# Side-chain replacements in an antibody Fv against a helix-turn-helix protein

The target, a helix-turn-helix domain-containing protein from Halanaerobium (possibly one domain of it): MGLIEKIADDLDKLNKKIDKLAVEKSVAAAESKFKDKEGLKDFEAAEYLGVSKSSILRHKEQLPHAYLGNRLIFPKSALRKWLTEKSIENVDQKVIEKDGYKIRKLD

The starting antibody Fv: VH: QVQLVQSGAEVKKPGSSVKVSCEASGVTFSDSAFSWVRQAPGQGLEWMGGIIPIFGTTNYAQKFQGRVTITADGLTSTVYMELSRLRSEDTAVYFCARPITLGGPFPLGMLIWGQGTMVTVSA VL: DIQMTQSPSSLSASVGDRVTITCRASQSISKQLNWYQQKPGKAPSLLIFSVLFMISGVPSRFSGSGSGTDFTLTISSLQPEDFATYYCQQTWDYPWTFGQGTKVEIK

Structure prediction before any mutation:
């Protein structure tokens, strides 16, 4: 591979890392914002998960939620657990690379 | 290669404080989470707390709340754990560790560990 | 806090034996259960995380199973390098907690 092609490849990899960092930074900021609040309203749950309020309401029955009277509440820790489980379930690859380690999904 | 290198062993008197450092290399510090785990001699592992350095967000086990402070310095890629008002039962090896994530932002298993720092608290 | 109880606390076994270590959570933790190996004077080493993922380089004789509250680590044919202390750990809720450990010794 020539020098120009290697530079182009390195720039592409950096751009992808920047995009991933921006997403992770947004979720980390939302986690900090709600660190002392467990019961989230629909728009707060939307911000915490990085989605729209309408998406929260449309998918409410698939998300952990509760009512206190007429008030719809999304427990923050339950949303975190739900998202973590979905992230694990969505791993289809038998071998994954992270931080210089190979990770094998067991049957 | 990702490494966590900790500061050296310390001998402390009761009532004093200790600050242990953990320098990360081979990893993007800004997208990392870190935990501190201790182990008293002949005893099991005990999670003390963790930090997400980019925001300084910390979580502490209740047992250590008010005595432990975990901080990070992004310029030096170093995480610190300070434990105050030391008692003899704080004698332990203190480990820093970096958890893994898979497709979400939340940590799973602790993949990379520092070598440990022995802290001895004696009169 | 979620308490993690390992059984047995220690065991003696011979090279070639099948070893089973159990871990029970005080409440459901789904599959958010990790296994570590620790040899004297060393940091713990991650074997399996979230029940489903094994670190490359961990021998295939190690396997994990379980969901909810009951989990097992199995070593199908014990080798000399497997004599160590094993810890389970949950990452379902803060504070993260470890089992008390299981020491596997030479008979």
């Amino acid at each position: 591979m020539g020098l120009i092609e290697k530079i182009a490849d390195d720039l592409d990899k950096l751009n992808k890392k920047i995009d991933k960092l921006a997403v992770e930074k947004s979720v980390a900021a939302a986690e900090s914002k709600f660190k002392d609040k467990e019961g989230l309203k629909d728009f707060e749950a939307a911000e915490y998960l990085g989605v729209s309020k309408s998406s929260i309401l449309r998918h409410k029955e698939q998300l952990p939620h509760a009512y206190l009277g007429n008030r719809l509440i999304f427990p923050k820790s339950a949303l975190r657990k739900w998202l973590t489980e979905k992230s694990i379930e969505n791993v289809d690859q038998k071998v994954i690379e992270k931080d210089g380690y190979k990770i094998r999904k067991l049957d | 290669q990702v490494q966590l290198v900790q500061s050296g062993a310390e001998v402390k008197k009761p009532g004093s404080s200790v600050k242990v450092s953990c320098e990360a290399s081979g990893v993007t510090f800004s997208d990392s989470a870190f935990s501190w785990v201790r182990q008293a001699p002949g005893q099991g592992l005990e999670w003390m707390g963790g930090i997400i350095p980019i925001f300084g967000t910390t979580n502490y086990a209740q047992k250590f709340q008010g005595r432990v402070t975990i901080t990070a310095d992004g310029l030096t890629s170093t995480v610190y754990m300070e434990l105050s008002r030391l008692r003899s039962e704080d004698t332990a090896v203190y480990f820093c560790a970096r958890p893994i994530t898979l497709g979400g932002p939340f940590p799973l298993g602790m993949l990379i560990w520092g070598q440990g720092t022995m802290v001895t608290v004696s009169a | 806090d979620i308490q993690m109880t390992q059984s047995p606390s220690s065991l003696s076994a011979s090279v070639g034996d099948r070893v089973t270590i159990t871990c029970r959570a005080s409440q459901s933790i789904s599959k958010q259960l990790n296994w570590y190996q620790q040899k004297p004077g060393k940091a713990p080493s991650l074997l399996i995380f979230s029940v489903l993922f094994m670190i490359s380089g961990v021998p295939s004789r190690f396997s994990g199973s379980g969901s909810g509250t009951d989990f097992t680590l199995t070593i199908s044919s014990l080798q000399p390098e497997d004599f160590a202390t094993y810890y389970c750990q949950q990452t379902w809720d803060y504070p993260w907690t470890f089992g008390q450990g299981t020491k596997v010794e030479i008979k």

The site spans two helical stretches, around K20–E31 and R80–I88, and the strands and loops from V91 to L106. Antibody residues carry H: for the heavy chain or L: for the light chain, and target residues have no prefix. Numbering is sequential along each chain and follows no antibody scheme.

At the start, CDR-H2 lies near A28, CDR-H3 reaches both helices and strands, CDR-L2 pairs its backbone with K102, R104 and L106, and CDR-L3 meets R80, K81 and E85. Every structure and binding outcome here is a computed prediction, and none is measured.

## 1. L:F53V, L:M54D and L:W92H

L:F53 sits among I88, V91, I96, I103 and K105. L:M54 pairs with the R104 backbone and touches L106, while L:W92 hydrogen-bonds to R80 through its backbone and rests against K81 and E85. With all three replaced, predicted binding is much weaker, and no reliable complex emerges. Shrinking two aromatics and placing a charge beside L106 probably strips away nonpolar contact, though the effects cannot be separated.

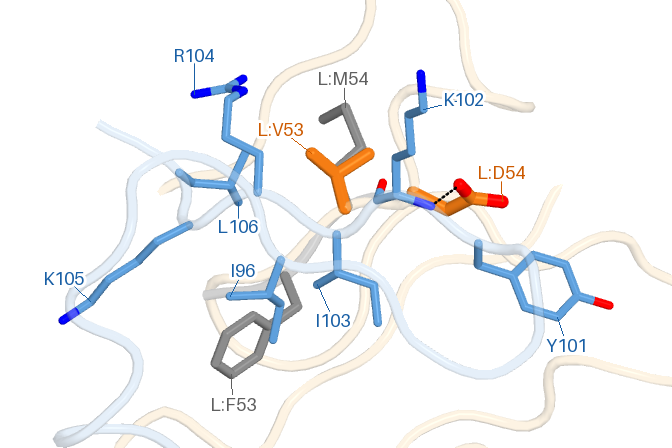
L:F53V and L:M54D near target I96, I103, R104 and L106, with old side chains in gray, new ones in orange and target residues in blue. Each close-up shows one of several predicted models, with close polar atoms joined by dashes; the description keeps to bonds found in a majority of the models.

## 2. H:I54K and H:F55Y

In CDR-H2, H:I54 grazes A28, and H:F55 lies against A28 and A29. Computed binding goes up, and the pair becomes the running best. H:K54 finds no steady partner, while H:Y55 keeps both alanines and adds S32. New hydrogen bonds link H:T58 to K35 and L:S56 to the K102 backbone. Tyrosine may suit this partly polar helix face, but neither replacement is isolated.

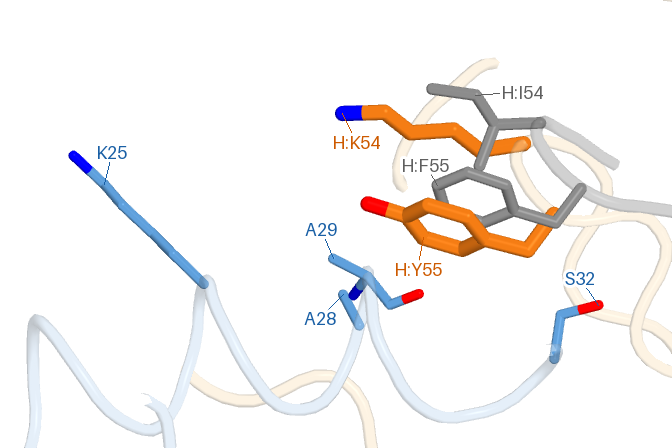
H:F55Y and H:I54K near target K25, A28, A29 and S32.

## 3. H:P105L and L:W92Y

H:P105 in CDR-H3 touches V27 and A28, and L:W92 contacts R80, K81 and E85. The variant comes out far behind in the prediction, with no dependable placement on the target. Losing proline may loosen the loop, and tyrosine offers less surface than tryptophan; either could contribute.

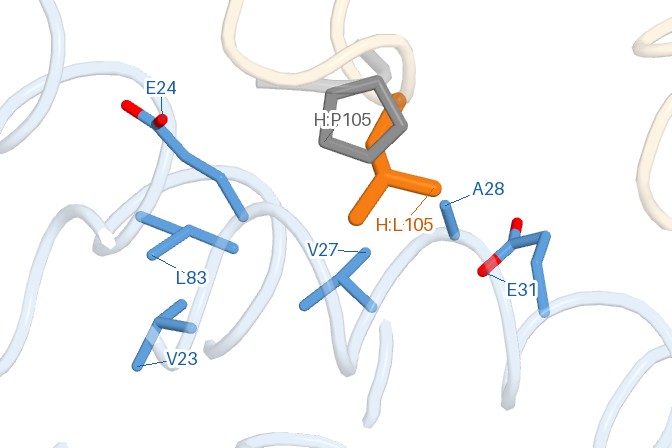
H:P105L laid onto the earlier design's pose, near target V23, V27, A28 and L83.

## 4. H:L102V

H:L102 in CDR-H3 rests against V91 and I96. Predicted binding is stronger with valine, which joins the running best. H:V102 keeps only V91, but the H:G103 backbone now hydrogen-bonds to S87 and L:L52 reaches I88, while the H:T58 bond to K35 disappears. The shorter side chain may let the loop settle closer to the helix.

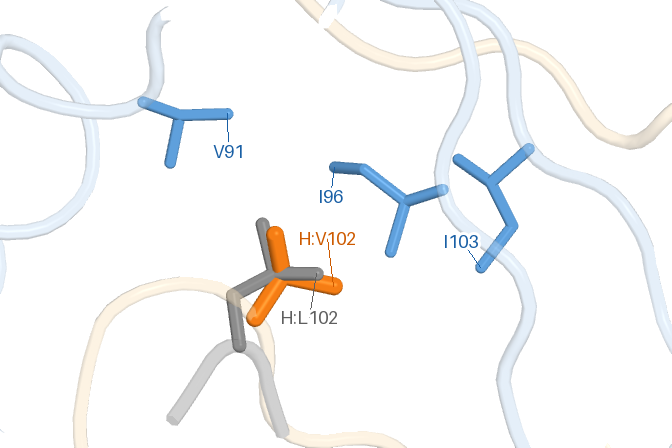
H:L102V beside target V91, I96 and I103.

## 5. L:F53Y

This replacement adds a hydroxyl to the ring lodged among I88, V91, I96, I103 and K105. Computed binding goes down sharply. L:Y53 hydrogen-bonds to the I88 backbone and loses V91, keeping its other neighbours. With the surrounding loops as they stand, the bond may not repay the cost of fitting a polar group into a largely nonpolar pocket.

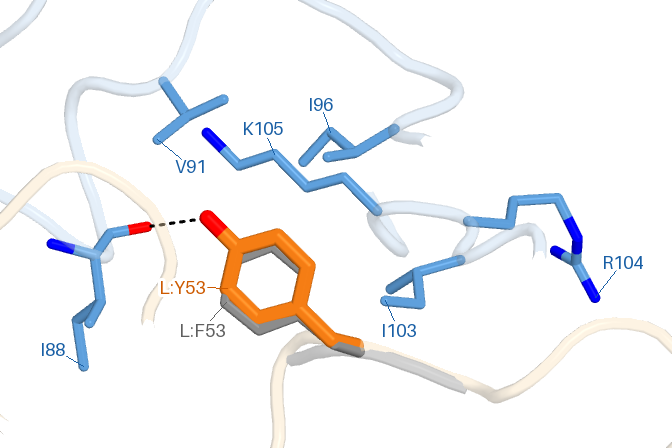
L:F53Y among target I88, V91, I96, I103 and K105.

## 6. H:L111G and L:F53Y

H:L111 in CDR-H3 leans on Y101, and L:F53 occupies the pocket between I88 and I103. The pair falls far behind the running best in the prediction. L:Y53 behaves as in step 5. Y101 gains backbone hydrogen bonds from H:G111 and H:I112 and contact with H:I100, but H:V2 leaves D99 and H:I100 leaves K98. The rearrangement does not appear to offset the tyrosine's cost.

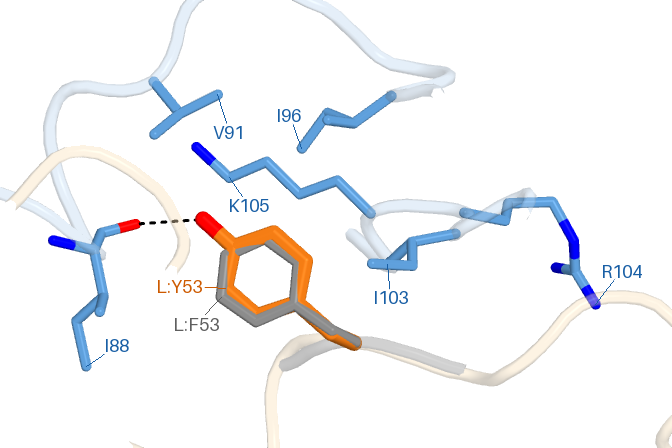
L:F53Y near target I88, V91, I96 and I103.

## 7. H:G103L

H:G103 hydrogen-bonds to S87 through its backbone. With leucine here, predicted binding is weaker. The bond survives, H:V102 gains K98 and I103, and L:I48 reaches L106. However, H:I100 and H:T101 both release K98, and H:V2 leaves D99. The added bulk seems to shift CDR-H3 without earning a firm contact of its own.

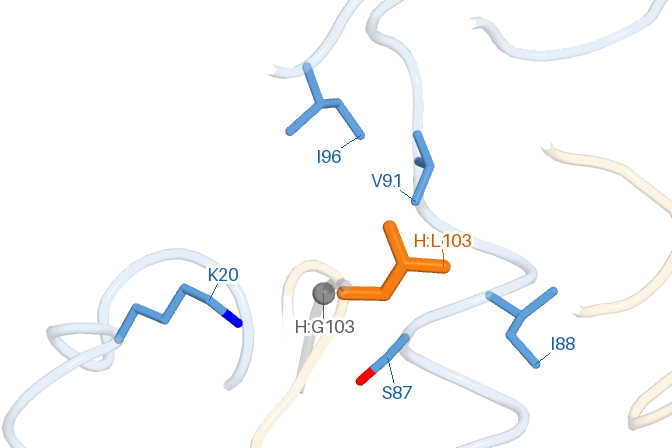
H:G103L near target K20, S87, I88, V91 and I96.

## 8. H:G103L, H:L111G and L:F53Y

This step combines replacements at the S87 hydrogen bond, the Y101 contact and the pocket beside I88. Computed binding goes down, though less than in step 6. H:L103 only brushes S87, V91 and I96, and H:G111 hardly reaches Y101. L:Y53 bonds to the I88 backbone and holds V91 but not I96, while H:R98 trades its D99 salt bridge for hydrogen bonds. H:G103L is the only difference from step 6, so leucine appears helpful in this setting despite its cost alone.

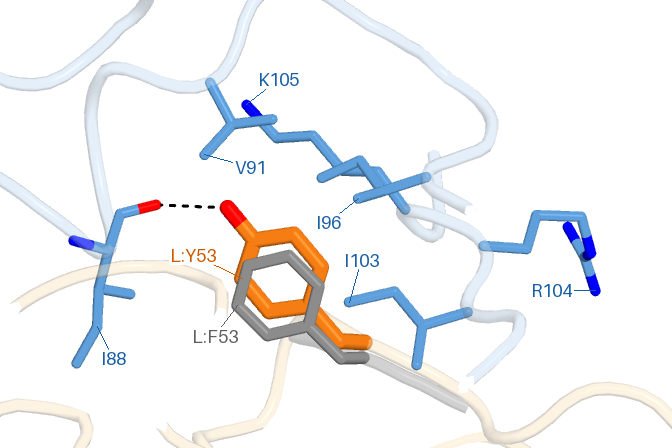
L:F53Y with target I88, V91, I103 and K105.

## 9. H:P53L, H:G103L and L:F53Y

H:P53 in CDR-H2 has no steady target contact, H:G103 bonds to S87, and L:F53 fills the nonpolar pocket. Together the replacements come out ahead in the prediction, and all three enter the running best.

H:L53 also stays off the target, but neighbouring H:K54 now forms a salt bridge with E24, despite lying near the like charge of K20. H:Y55 moves off A29 and S32, and H:I100 off K98. H:L103 skims S87, I88, V91 and I96, while L:Y53 bonds to the I88 backbone and touches I88, V91, I103 and K105. Removing proline may free CDR-H2 to reach E24, although this step also differs from step 8 in retaining H:L111. Two replacements that are unfavorable alone thus belong to a favorable combination.

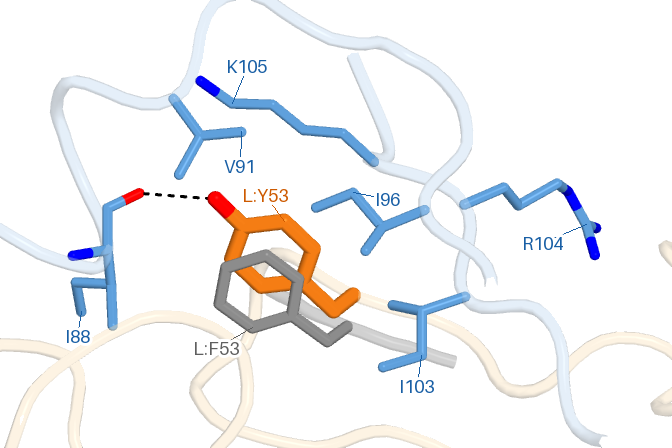
L:F53Y beside target I88, V91, I96, I103 and K105.

## 10. H:Y55F

H:Y55 now lies along E24, V27 and A28. Without its hydroxyl, predicted binding is weaker. H:F55 keeps V27 and A28 but exchanges E24 for E31, and H:K54 loses the E24 salt bridge. New contacts from H:V102 to K20 and H:P105 to E24 do not compensate. Tyrosine probably helps hold CDR-H2 where the lysine can reach its partner.

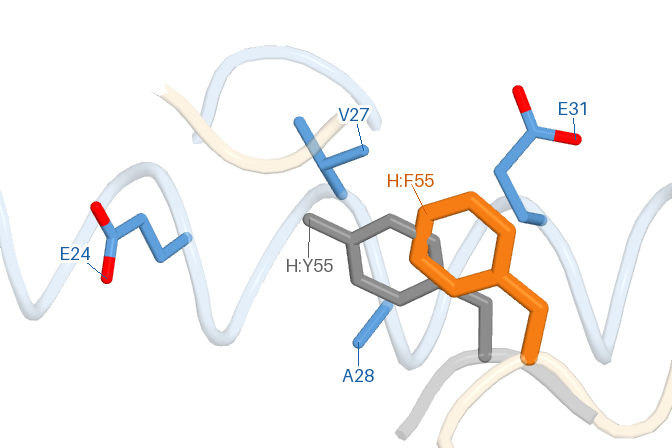
H:Y55F along target E24, V27, A28 and E31.

## 11. H:G104L and L:I55T

H:G104 lightly touches K20, E24 and S87, and L:I55 just reaches K102 and I103. Computed binding drops steeply, and the complex cannot be modelled with confidence. There may be no room for leucine between the helices, or the loop may need glycine's flexibility. The share due to the more polar L:T55 is unknown.

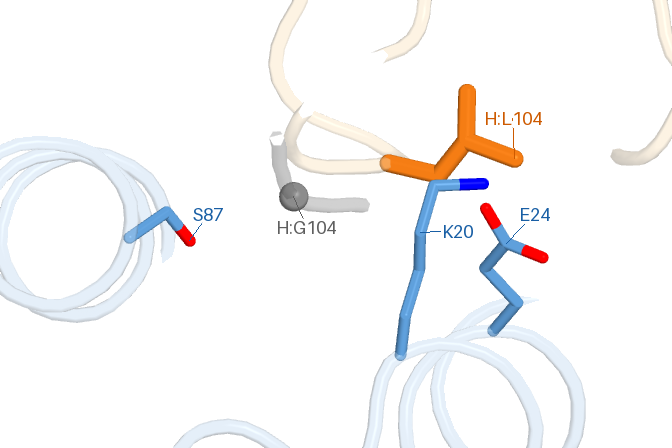
H:G104L laid onto the earlier design's pose, near target K20, E24 and S87.

## 12. H:I100L and L:W92Y

H:I100 contacts Y101 and I103, while L:W92 bonds to R80 and covers K81 and E85. This variant comes out behind in the prediction. H:L100 loses Y101, L:Y92 loses E85, and the L:S30 hydrogen bond to E85 also goes. I88 gains H:L103 and L:Q32 but loses side-chain packing from L:Y53. Both replacements are conservative, yet each seems to cover less of the target than the residue it displaces.

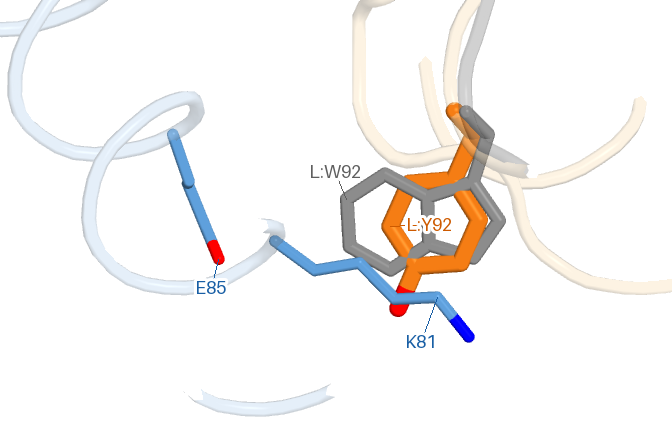
L:W92Y beside target K81 and E85.

## 13. H:Y55L

Leucine replaces the ring that lies against E24, V27 and A28. Predicted binding is much weaker. H:L55 makes no lasting contact, H:K54 comes off E24, and H:T57 leaves E31, although L:Q32 gains I88. Nonpolar character alone seems insufficient, and a broad, flat ring may be needed to keep the loop on this helix.

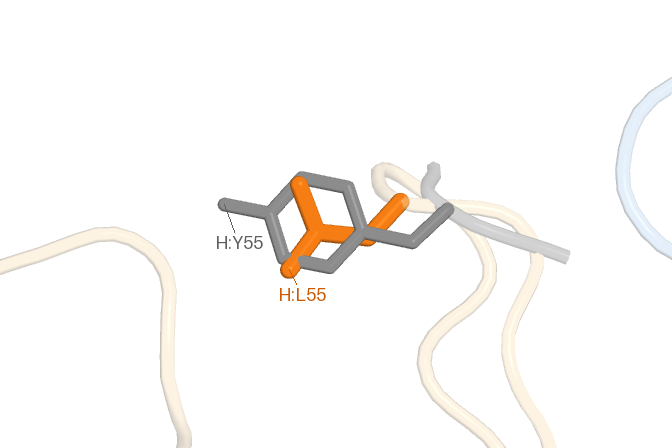
H:Y55L with the old binder laid onto the new pose and no target residue close enough to draw.

## 14. H:R98Y, L:S50R and L:Y53M

H:R98 forms a salt bridge with D99, L:S50 touches I88, and L:Y53 spans I88, V91, I103 and K105. Computed binding falls by a large margin. H:Y98 makes only a hydrogen bond to D99, L:M53 retains just I103 and K105, and L:F49 loses I103. L:R50 keeps I88 and gains a salt bridge to E85, which L:Q32 also hydrogen-bonds. These gains probably cannot make up for a poorly filled pocket and the lost D99 charge pair.

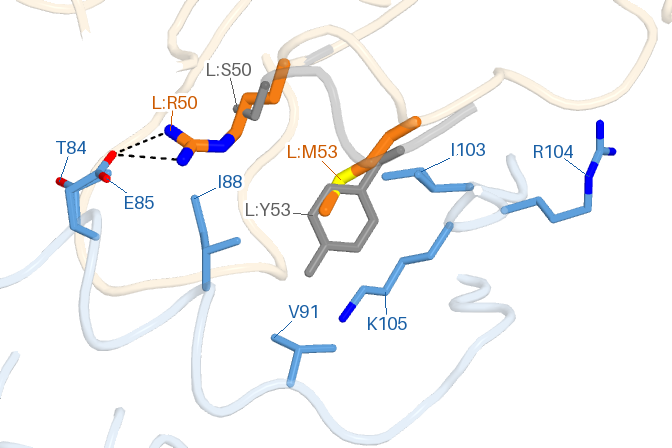
L:Y53M and L:S50R near target E85, I88, V91, I103 and K105.

## 15. H:Y55R, L:S56R and L:Y94D

H:Y55 covers E24, V27 and A28, L:S56 touches K102 and pairs with its backbone, and L:Y94 rests on R80. The prediction puts this variant far behind and gives no trustworthy arrangement of the complex. Two rings are lost and an arginine is introduced beside K102, any of which could hurt. The potential charge pairs with E24 and R80 bring no evident rescue.

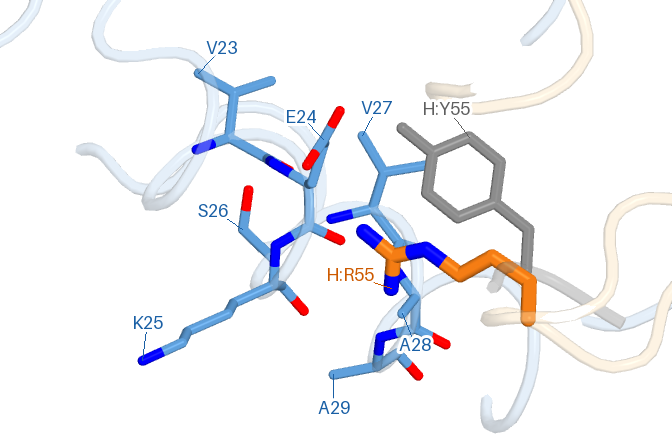
H:Y55R laid onto the earlier design's pose, near target E24, K25, V27 and A28.

## 16. H:Y55S

Serine offers a hydroxyl without the ring that covers E24, V27 and A28. Predicted binding weakens greatly. H:S55 only grazes E31, and the H:K54 salt bridge to E24 breaks, although H:L103 bonds to S87 and L:Q32 reaches I88. Taken with steps 10 and 13, this suggests that the ring matters most and that the hydroxyl helps when the ring carries it.

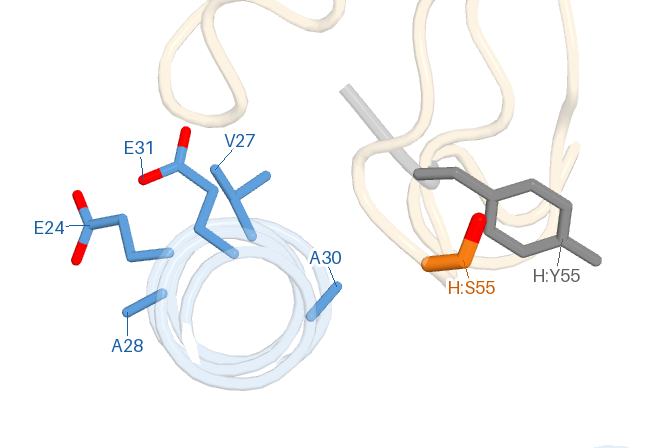
H:Y55S near target E24, V27, A28 and E31.

## 17. H:Y55T, H:V102Q and H:L111Y

H:Y55 lies on E24, V27 and A28, H:V102 on I96 and K98, and H:L111 on Y101. Computed binding goes down a long way. H:T55 shifts to A28 and S32, H:K54 loses contact with E24, and H:Q102 keeps only K98. H:Y111 retains Y101 and adds a hydrogen bond to D99. Losing the ring at H:55 could suffice to explain the result, so the other replacements cannot be judged individually.

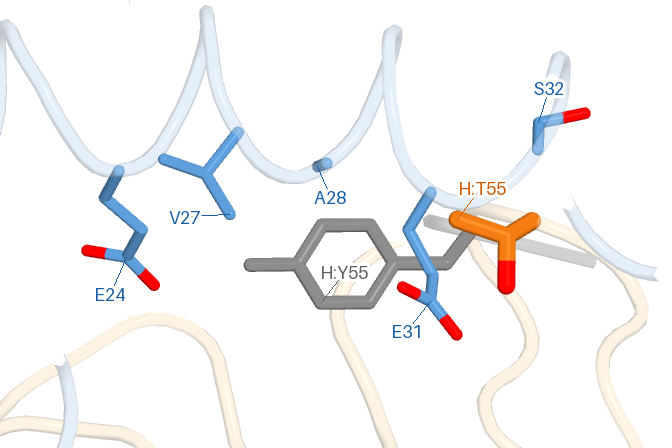
H:Y55T near target E24, V27, A28 and S32.

## 18. H:G104L and L:S50R

H:G104 sits in light contact with K20, E24 and S87, and L:S50 lies against I88. Predicted binding is far weaker, with no well-defined complex. L:R50 is compatible with a modelled complex in step 14, whereas both variants carrying H:L104 lack one. That points toward the loss of glycine, although it is never tested alone.

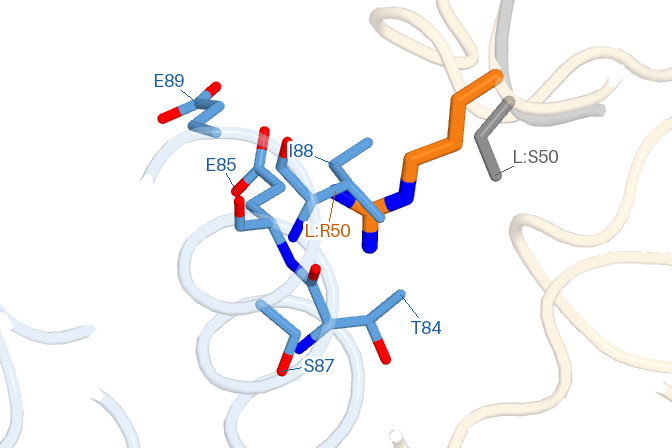
L:S50R laid onto the earlier design's pose, near target T84, E85 and I88.

## The best design and what the target favors

The best design overall comes from step 9 and carries H:P53L, H:I54K, H:F55Y, H:L102V, H:G103L and L:F53Y. Its predicted binding is much stronger than that of the start, and its interface is modelled with confidence.

Its sequences: VH: QVQLVQSGAEVKKPGSSVKVSCEASGVTFSDSAFSWVRQAPGQGLEWMGGIILKYGTTNYAQKFQGRVTITADGLTSTVYMELSRLRSEDTAVYFCARPITVLGPFPLGMLIWGQGTMVTVSA VL: DIQMTQSPSSLSASVGDRVTITCRASQSISKQLNWYQQKPGKAPSLLIFSVLYMISGVPSRFSGSGSGTDFTLTISSLQPEDFATYYCQQTWDYPWTFGQGTKVEIK

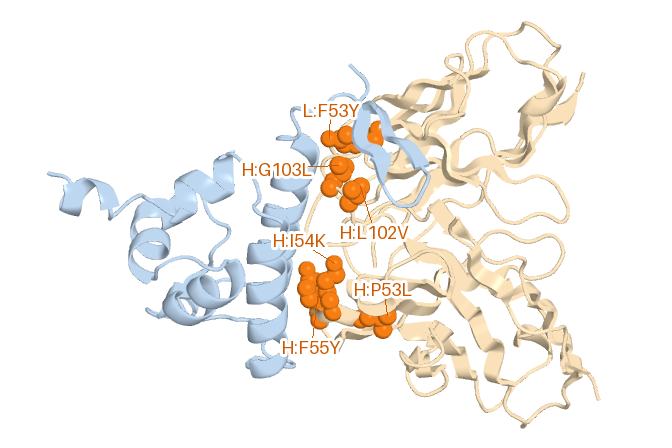
The whole final complex, with the target in pale blue, the binder in pale orange and side chains that differ from the start as orange spheres.

On the E24–A28 helix face, the predictions favor tyrosine at H:55, beside a lysine at H:54 that can pair with E24. Phenylalanine is second best, and every non-aromatic variant falls far behind. In CDR-H3 they favor compact valine at H:102 and appear to favor keeping H:G104 and H:P105. The modelled loop also rests H:F106 against V27, R80 and L83, and H:I100 and H:L111 against Y101.

The pocket formed by I88, V91 and I103 appears to want an aromatic ring at L:53, flanked by CDR-L2 backbone pairing with the target. Tyrosine there and leucine at H:103 come out ahead only in the combination with H:P53L and an intact H:L111. The best design also keeps L:W92 over K81 and E85, along with salt bridges from H:R98 to D99 and from L:D93 to R80 and K81.

The predictions argue against shrinking the interface aromatics, adding bulk at H:104, or giving up close nonpolar contact for a new hydrogen bond or charge pair. Several of these preferences rest on grouped replacements, and all remain computed expectations.